Engineer: The target is a Cdc6 C-terminal domain-containing protein: MDAIKLKRYVIMELIEKKAGDMQNPKVAVPHSEIILNELRTLPIHSKLVLCACIRLFSKDSSAKVTPMNVFTEYKKLVAKYNVNWLSIGKVTEHIKELEMLGFLKCTYPRMGRHQIRYVLIPEPFEIPRYIEVLREDFGKV

The starting binder is a nanobody, numbered sequentially along its chain: QVQLVESGGGLVQAGGSLRLSCAASGFTSNPRFMYWYRQAPGKEREWVAAIYKRSVRGEYADSVKGRFTISRDNAKNTVYLQMNSLKPEDTAVYYCYVYYDEEYWGQGTQVTVSA

The predicted pose of the binder on its target:
């Protein structure tokens, strides 16, 4: 938790500094480079969870994505890469970690008496850049 | 079988206009995002524009903002790039890109802008 909060703080500071340096782009570190470098350091299962989210978010334009949807897709990816899969509880922890780092966002709309958790990607035009990094570990994602 | 087919490239003088098209086929449903990239000789491929299925607005790289307009015809599963006020630095191969279940790239269409 504290290490994740620190990493998020560092990412936000680098994003803020990049925004200030956009007035002189020759000296600015590209926003995507900062984000890509932080993504490279994540644990393999965090990266697989992000892959699952990207796949679901990219192809089903009308459906909402839930943690159970993410878990189901994650299991397909884990099987593809011959890696031992984690429990849904551990996958949910990785979803929270990715949200704290800014790669995902969760919303909690109410549906009658129930509160439902949905997962989305807050910067969807960054998806191809995320895929570029994930390809380094997994090949075709 | 998924296919992305670009068309509309060519030679044009600076200040001119071109309209690129990318016809997408073979997807089970319309992709949520469709993108244009370009690659100039000796440079890395760079993002140009993106459009979302449910959005009437596109997103643009700063270098083309105000000059290029991306649009989408969901019935034809086709994305367009209207390029106005073209500059020599817009010279590149333009690629259609979709991420759906994996990455898909078109073959590209050459745009050449002469001084």
């Amino acid at each position: 938790m504290d290490a994740i909060k620190l990493k998020r703080y560092v990412i936000m500071e680098l994003i803020e500094k990049k925004a200030g340096d956009m007035q002189n782009p020759k000296v600015a570190v590209p926003h995507s480079e900062i984000i890509l470098n932080e993504l490279r350091t994540l644990p393999i299962h965090s990266k697989l969870v992000l892959c699952a989210c990207i796949r679901l978010f990219s192809k089903d334009s009308s459906a909402k994505v839930t943690p159970m949807n993410v878990f189901t897709e994650y299991k397909k990816l884990v099987a593809k890469y011959n890696v031992n899969w984690l429990s849904i509880g551990k996958v949910t922890e990785h979803i929270k970690e990715l949200e704290m780092l800014g790669f995902l966002k969760c919303t909690y709309p109410r549906m009658g008496r129930h509160q439902i958790r949905y997962v989305l990607i807050p910067e969807p035009f960054e998806i191809p850049r995320y895929i570029e990094v994930l390809r380094e570990d997994f090949g075709k994602v | 079988q998924v296919q992305l087919v670009e068309s509309g490239g060519g030679l044009v003088q600076a200040g001119g206009s071109l309209r690129l098209s990318c016809a997408a086929s073979g997807f089970t449903s319309n992709p949520r995002f469709m993108y244009w990239y370009r690659q100039a000789p000796g440079k890395e491929r760079e993002w140009v524009a993106a459009i979302y299925k449910r959005s009437v607005r596109g997103e643009y790289a700063d270098s083309v903002k105000g000059r290029f307009t991306i649009s989408r015809d969901n019935a034809k599963n086709t994305v367009y790039l209207q390029m106005n006020s073209l500059k020599p630095e817009d010279t590149a191969v333009y690629y259609c890109y979709v991420y759906y279940d994996e990455e898909y790239w078109g073959q590209g269409t050459q745009v050449t802008v002469s001084a």

Where does it sit?

Analyst: On a mostly helical surface. One side runs from target I54 to K59, followed by a loop with D60 and S61. The other is a hydrophobic patch of P124, F125, I127, P128 and I131. All structures and binding changes here are computed predictions, not observations.

Engineer: My colleague thinks the binder mutant with R32K in CDR1 and Y100F in CDR3 binds more poorly than the starting design. Do the predictions agree?

Analyst: No, predicted binding is comparable, and the start remains the running best. Lysine keeps arginine's hydrogen bond to the target F57 backbone but loses the S58 backbone bond and the S61 contact. Phenylalanine lies against target K59 as tyrosine does, so that hydroxyl seems dispensable.

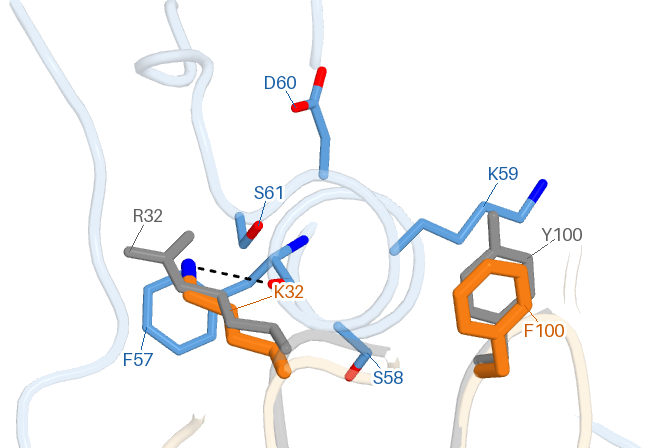
R32K and Y100F near target F57 to S61, with old side chains gray, new ones orange and target residues blue. The close-ups each come from a single predicted structure, whose polar contacts are dashed; only those that persist from model to model count as bonds in the text.

Engineer: What does R32Y do to the strength of the complex?

Analyst: Nothing notable is predicted, so it is not kept. Tyrosine gives up the hydrogen bond to target F57 but still covers F57, S58 and S61 and keeps the S58 backbone bond. A positive charge appears unnecessary here.

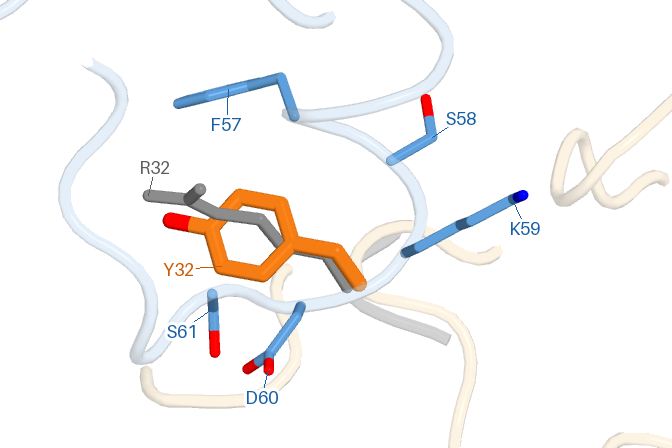
R32Y beside target F57 to S61.

Engineer: Is Y99R, in CDR3, a stronger binder than the running best, or a weaker one?

Analyst: A predicted weaker one, and it is dropped. Tyrosine nestles among target I54, R55, S58, I131 and V141, and hydrogen-bonds to the V141 backbone. The mutant has no reliable placement, but a charge plausibly suits this largely hydrophobic pocket poorly.

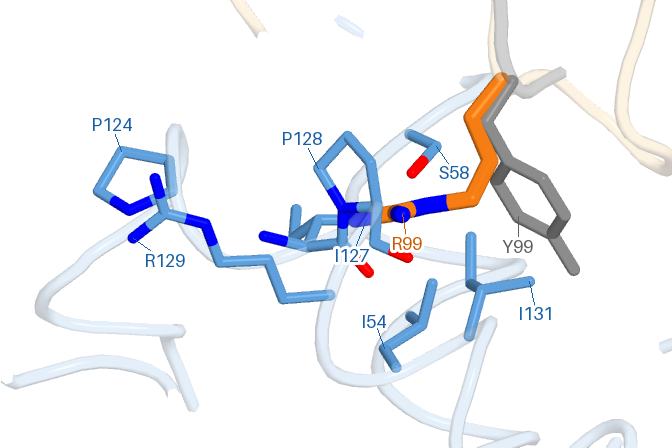
Y99R laid onto the earlier pose, near target I54, S58 and I131.

Engineer: Up, down or flat: how does Y35R in CDR1, with Y97P in CDR3, affect binding?

Analyst: Down, in the prediction, so neither stays. Both tyrosines rest on target P128, and aromatic rings stack well on proline. The mutant's position is uncertain. Lost stacking could explain the result, as could proline distorting the binder's strand.

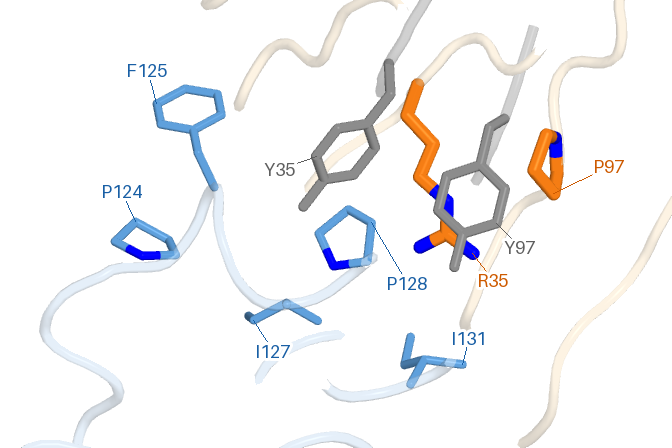
Y35R and Y97P near target P124, F125 and P128.

Engineer: Following D101G and E103R, both in CDR3, how does the binder compare with the running best?

Analyst: It is predicted to bind worse, and both are discarded. D101 makes a backbone hydrogen bond to target R55, while E103 touches target I131 and forms a salt bridge with R135. No dependable pose emerges. Glycine may loosen the loop and arginine may repel R135, but the effects cannot be separated.

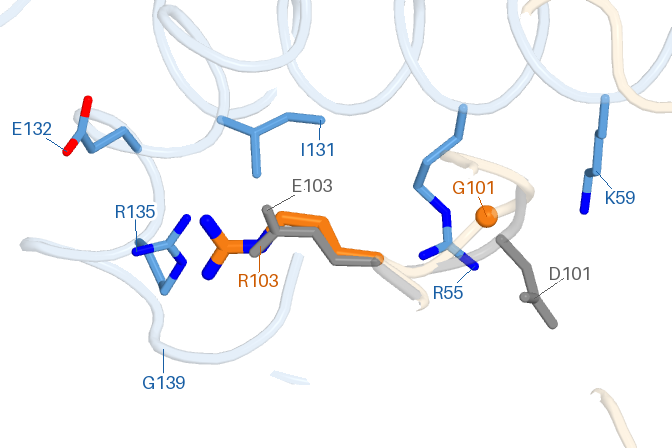
D101G and E103R laid onto the earlier pose, near target R55, K59, I131 and R135.

Engineer: My colleague expects Y100E to weaken binding. Does it?

Analyst: No, computed binding is comparable, and the running best stands. The ring's contact with target K59 goes, and glutamate only grazes target D60. Binder D101 gains a salt bridge to target R55 while binder Y99 loses its packing on target V141, so the changes may offset each other.

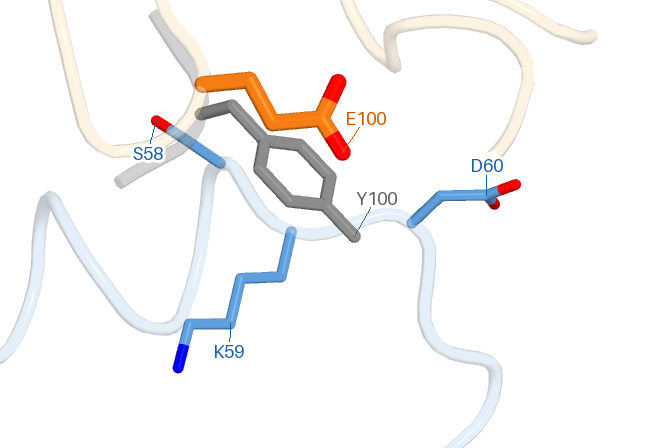
Y100E beside target S58, K59 and D60.

Engineer: What does Y35L, with Y52F in CDR2, do to the complex?

Analyst: It weakens it, by the prediction, and the pair is dropped. Y35 sits on target P128, whereas Y52 only brushes target F125. That makes the lost ring at 35 the likelier cause, though neither mutation is isolated and the mutant cannot be placed with confidence.

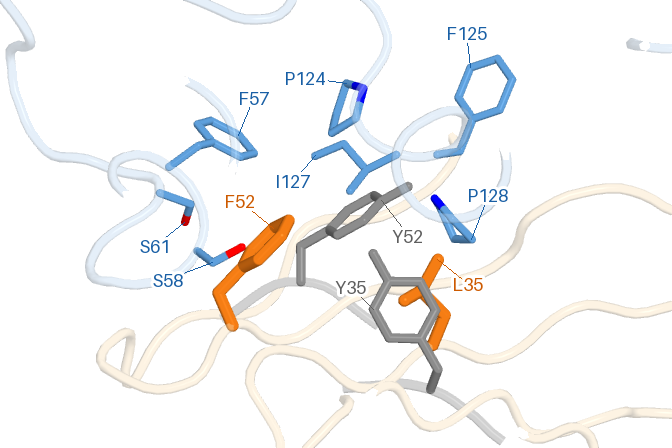
Y35L and Y52F near target P124, F125 and P128.

Engineer: Which better describes F33R in CDR1 with Y99W: stronger or weaker?

Analyst: Weaker, as modelled, so neither is kept. F33 lies against target F57 and P124, and Y99 fills the pocket by target I54 and I131. With no trustworthy pose, I can only infer that arginine dislikes that nonpolar surface, that tryptophan is too bulky, or both.

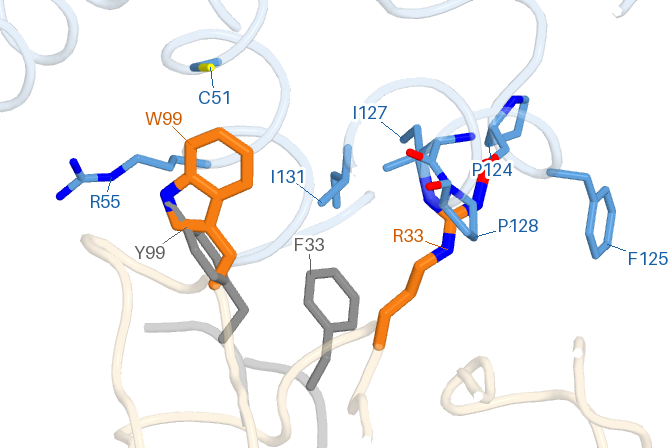
F33R and Y99W near target R55, P124, I127 and I131.

Engineer: Up, down or flat for V56S, in CDR2?

Analyst: Predicted binding goes up, and this becomes the running best. Neither valine nor serine touches the target steadily. Binder Y35 gains contact with target F125, perhaps through a small shift, but the contacts do not really explain the gain.

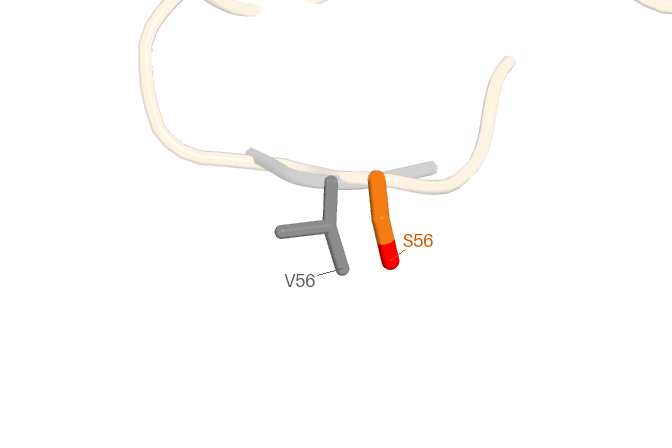
V56S, with no target residue close enough to be drawn.

Engineer: Following E102D and E103D in CDR3, how does the binder compare?

Analyst: Its predicted binding is worse, so both are dropped. The glutamates form salt bridges, E102 with target K140 and E103 with target R135. Aspartate keeps the charge but is one carbon shorter. Reach may matter at one or both positions, though the mutant's pose is unresolved.

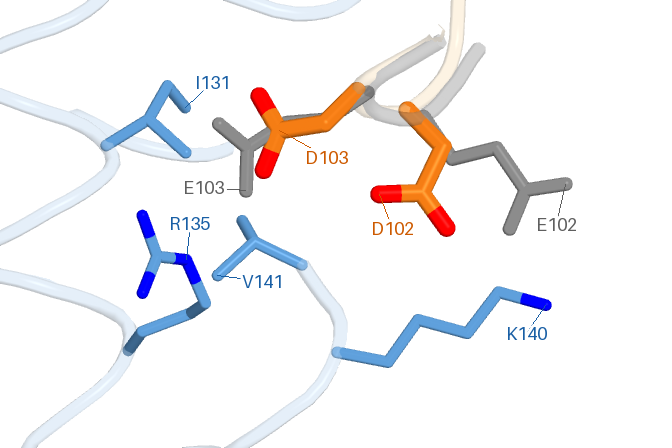
E102D and E103D laid onto the earlier pose, near target I131, R135, K140 and V141.

Engineer: My colleague thinks K53D, in CDR2, binds more poorly than the running best. Is that the prediction?

Analyst: No, it is predicted to bind more strongly and is carried forward. In the V56S design, lysine forms a salt bridge with target D60. Aspartate trades that for a hydrogen bond to target S61, while binder R54 gains contact with S61 and binder F33 with target I127. The shorter side chain may let the binder settle more closely.

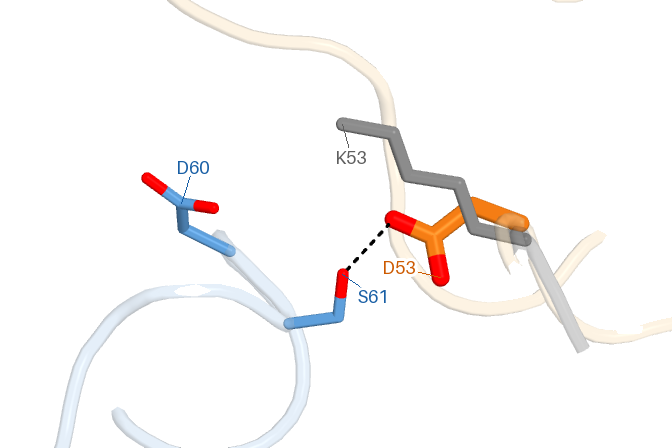
K53D beside target D60 and S61.

Engineer: What does A50L in CDR2, together with E103S, do to the complex?

Analyst: It strengthens it greatly in the prediction, giving a new running best. Alanine touches only target F125, whereas leucine also reaches P124, plausibly filling hydrophobic space. Serine gives up the salt bridge to target R135 and scarcely meets I131. Binder D101 gains salt bridges to target R55 and K59, while binder S29 loses its bond to the K59 backbone and binder E59 leaves F125. Neither mutation can be credited alone, but the R135 bridge is evidently dispensable here.

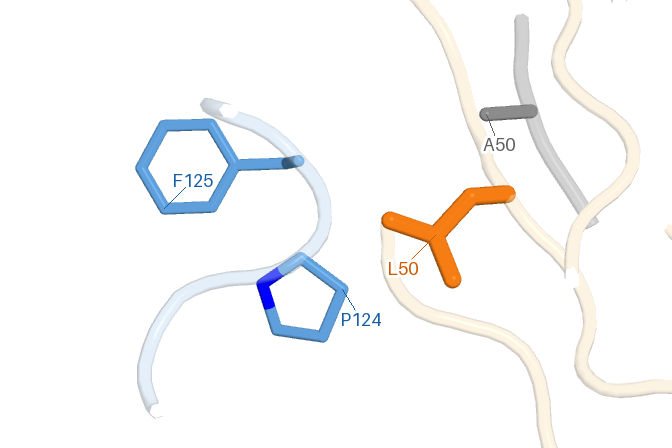
A50L beside target P124 and F125.

Engineer: Is F33Y a stronger binder than the running best, or a weaker one?

Analyst: A weaker one, as computed, and F33 stays. Phenylalanine now spans target F57, S58, P124 and I127, but tyrosine keeps only the last two. Binder R32 also loses its bond to target F57, and binder D101 its packing on target R55. The hydroxyl probably crowds a snug, nonpolar space.

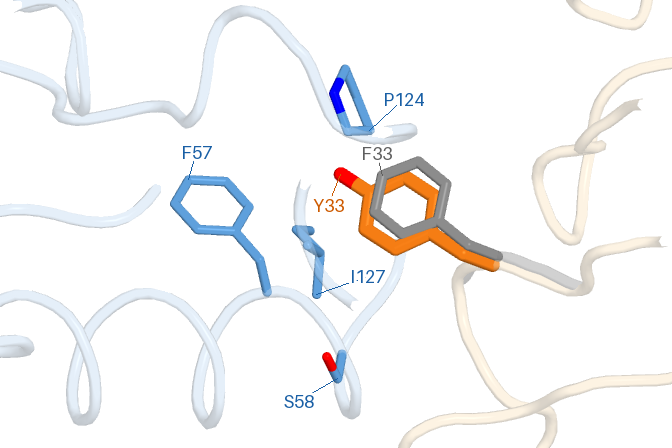
F33Y among target F57, S58, P124 and I127.

Engineer: Up, down or flat for R32M with Y100Q?

Analyst: Sharply down in the prediction, so both are rejected. Arginine covers target F57, S58, D60 and S61 and makes hydrogen bonds there, while methionine merely touches S58. Glutamine loses tyrosine's hold on target K59. Binder D53 loses its bond to S61, and binder D101 its backbone bond and packing with target R55. Both positions tolerate other replacements in the starting design, so perhaps loosening both at once unseats this edge.

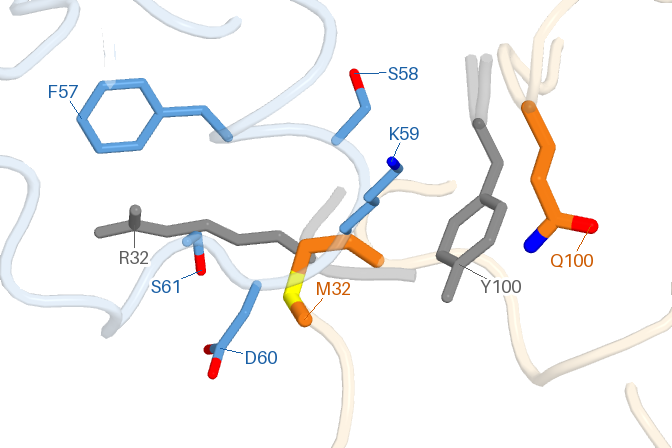
R32M and Y100Q near target F57 to S61.

Engineer: Following Y35F, how does the binder compare with the running best?

Analyst: It is predicted to bind far worse, and Y35 stays. Tyrosine here hydrogen-bonds to the target P124 backbone and rests on P128. Phenylalanine loses both and meets F125 instead. Binder Y37 gains a bond to the F125 backbone, while binder D101 loses packing on target R55. The hydroxyl seems to hold the ring in position.

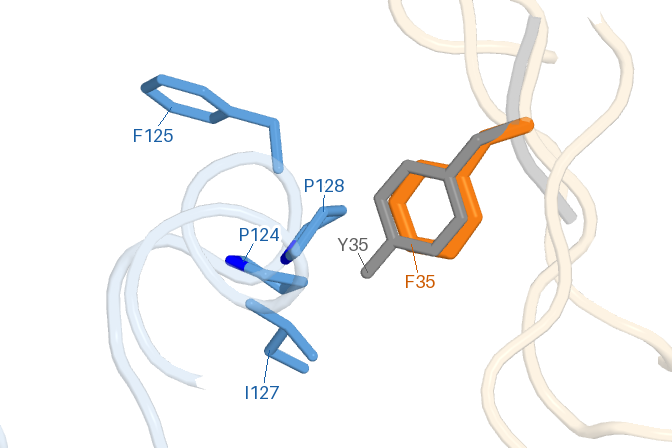
Y35F near target P124, F125, I127 and P128.

Engineer: Which design comes out best overall?

Analyst: The one carrying A50L, K53D, V56S and E103S, predicted to bind far better than the start, with a confidently modelled interface: QVQLVESGGGLVQAGGSLRLSCAASGFTSNPRFMYWYRQAPGKEREWVALIYDRSSRGEYADSVKGRFTISRDNAKNTVYLQMNSLKPEDTAVYYCYVYYDESYWGQGTQVTVSA

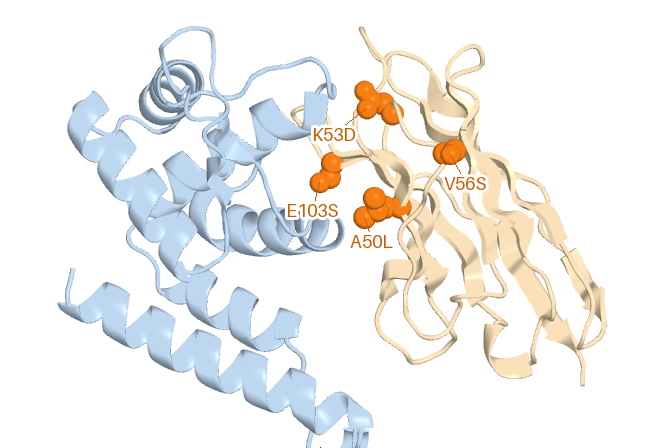
The final complex, target pale blue and binder pale orange, with side chains that differ from the start as orange spheres.

Engineer: So what does this target want from a binder?

Analyst: The predictions favor hydrophobic cover over target P124, F125, I127 and P128, supplied by binder F33, Y35, L50 and Y97 and framework residues Y37 and W47. Hydroxyls need exact placement: they favor one at binder 35, which bonds to the target backbone, and none at 33. Binder Y99 suits the pocket by target I54, I131 and V141.

On the polar side, they favor aspartate at binder 53 for target S61, and keeping binder D101 paired with target R55 and K59, despite the like charge of target E73 nearby. Binder 32 and 100 allow some variety, preferably while retaining their hold on target F57 to S61. Serine at binder 56 is favored for unclear reasons.

Avoid arginine against the hydrophobic surfaces, and avoid stripping contacts from binder 32 and 100 together. Do not assume every salt bridge is worth keeping, since the best predicted design gives up those to target D60 and R135.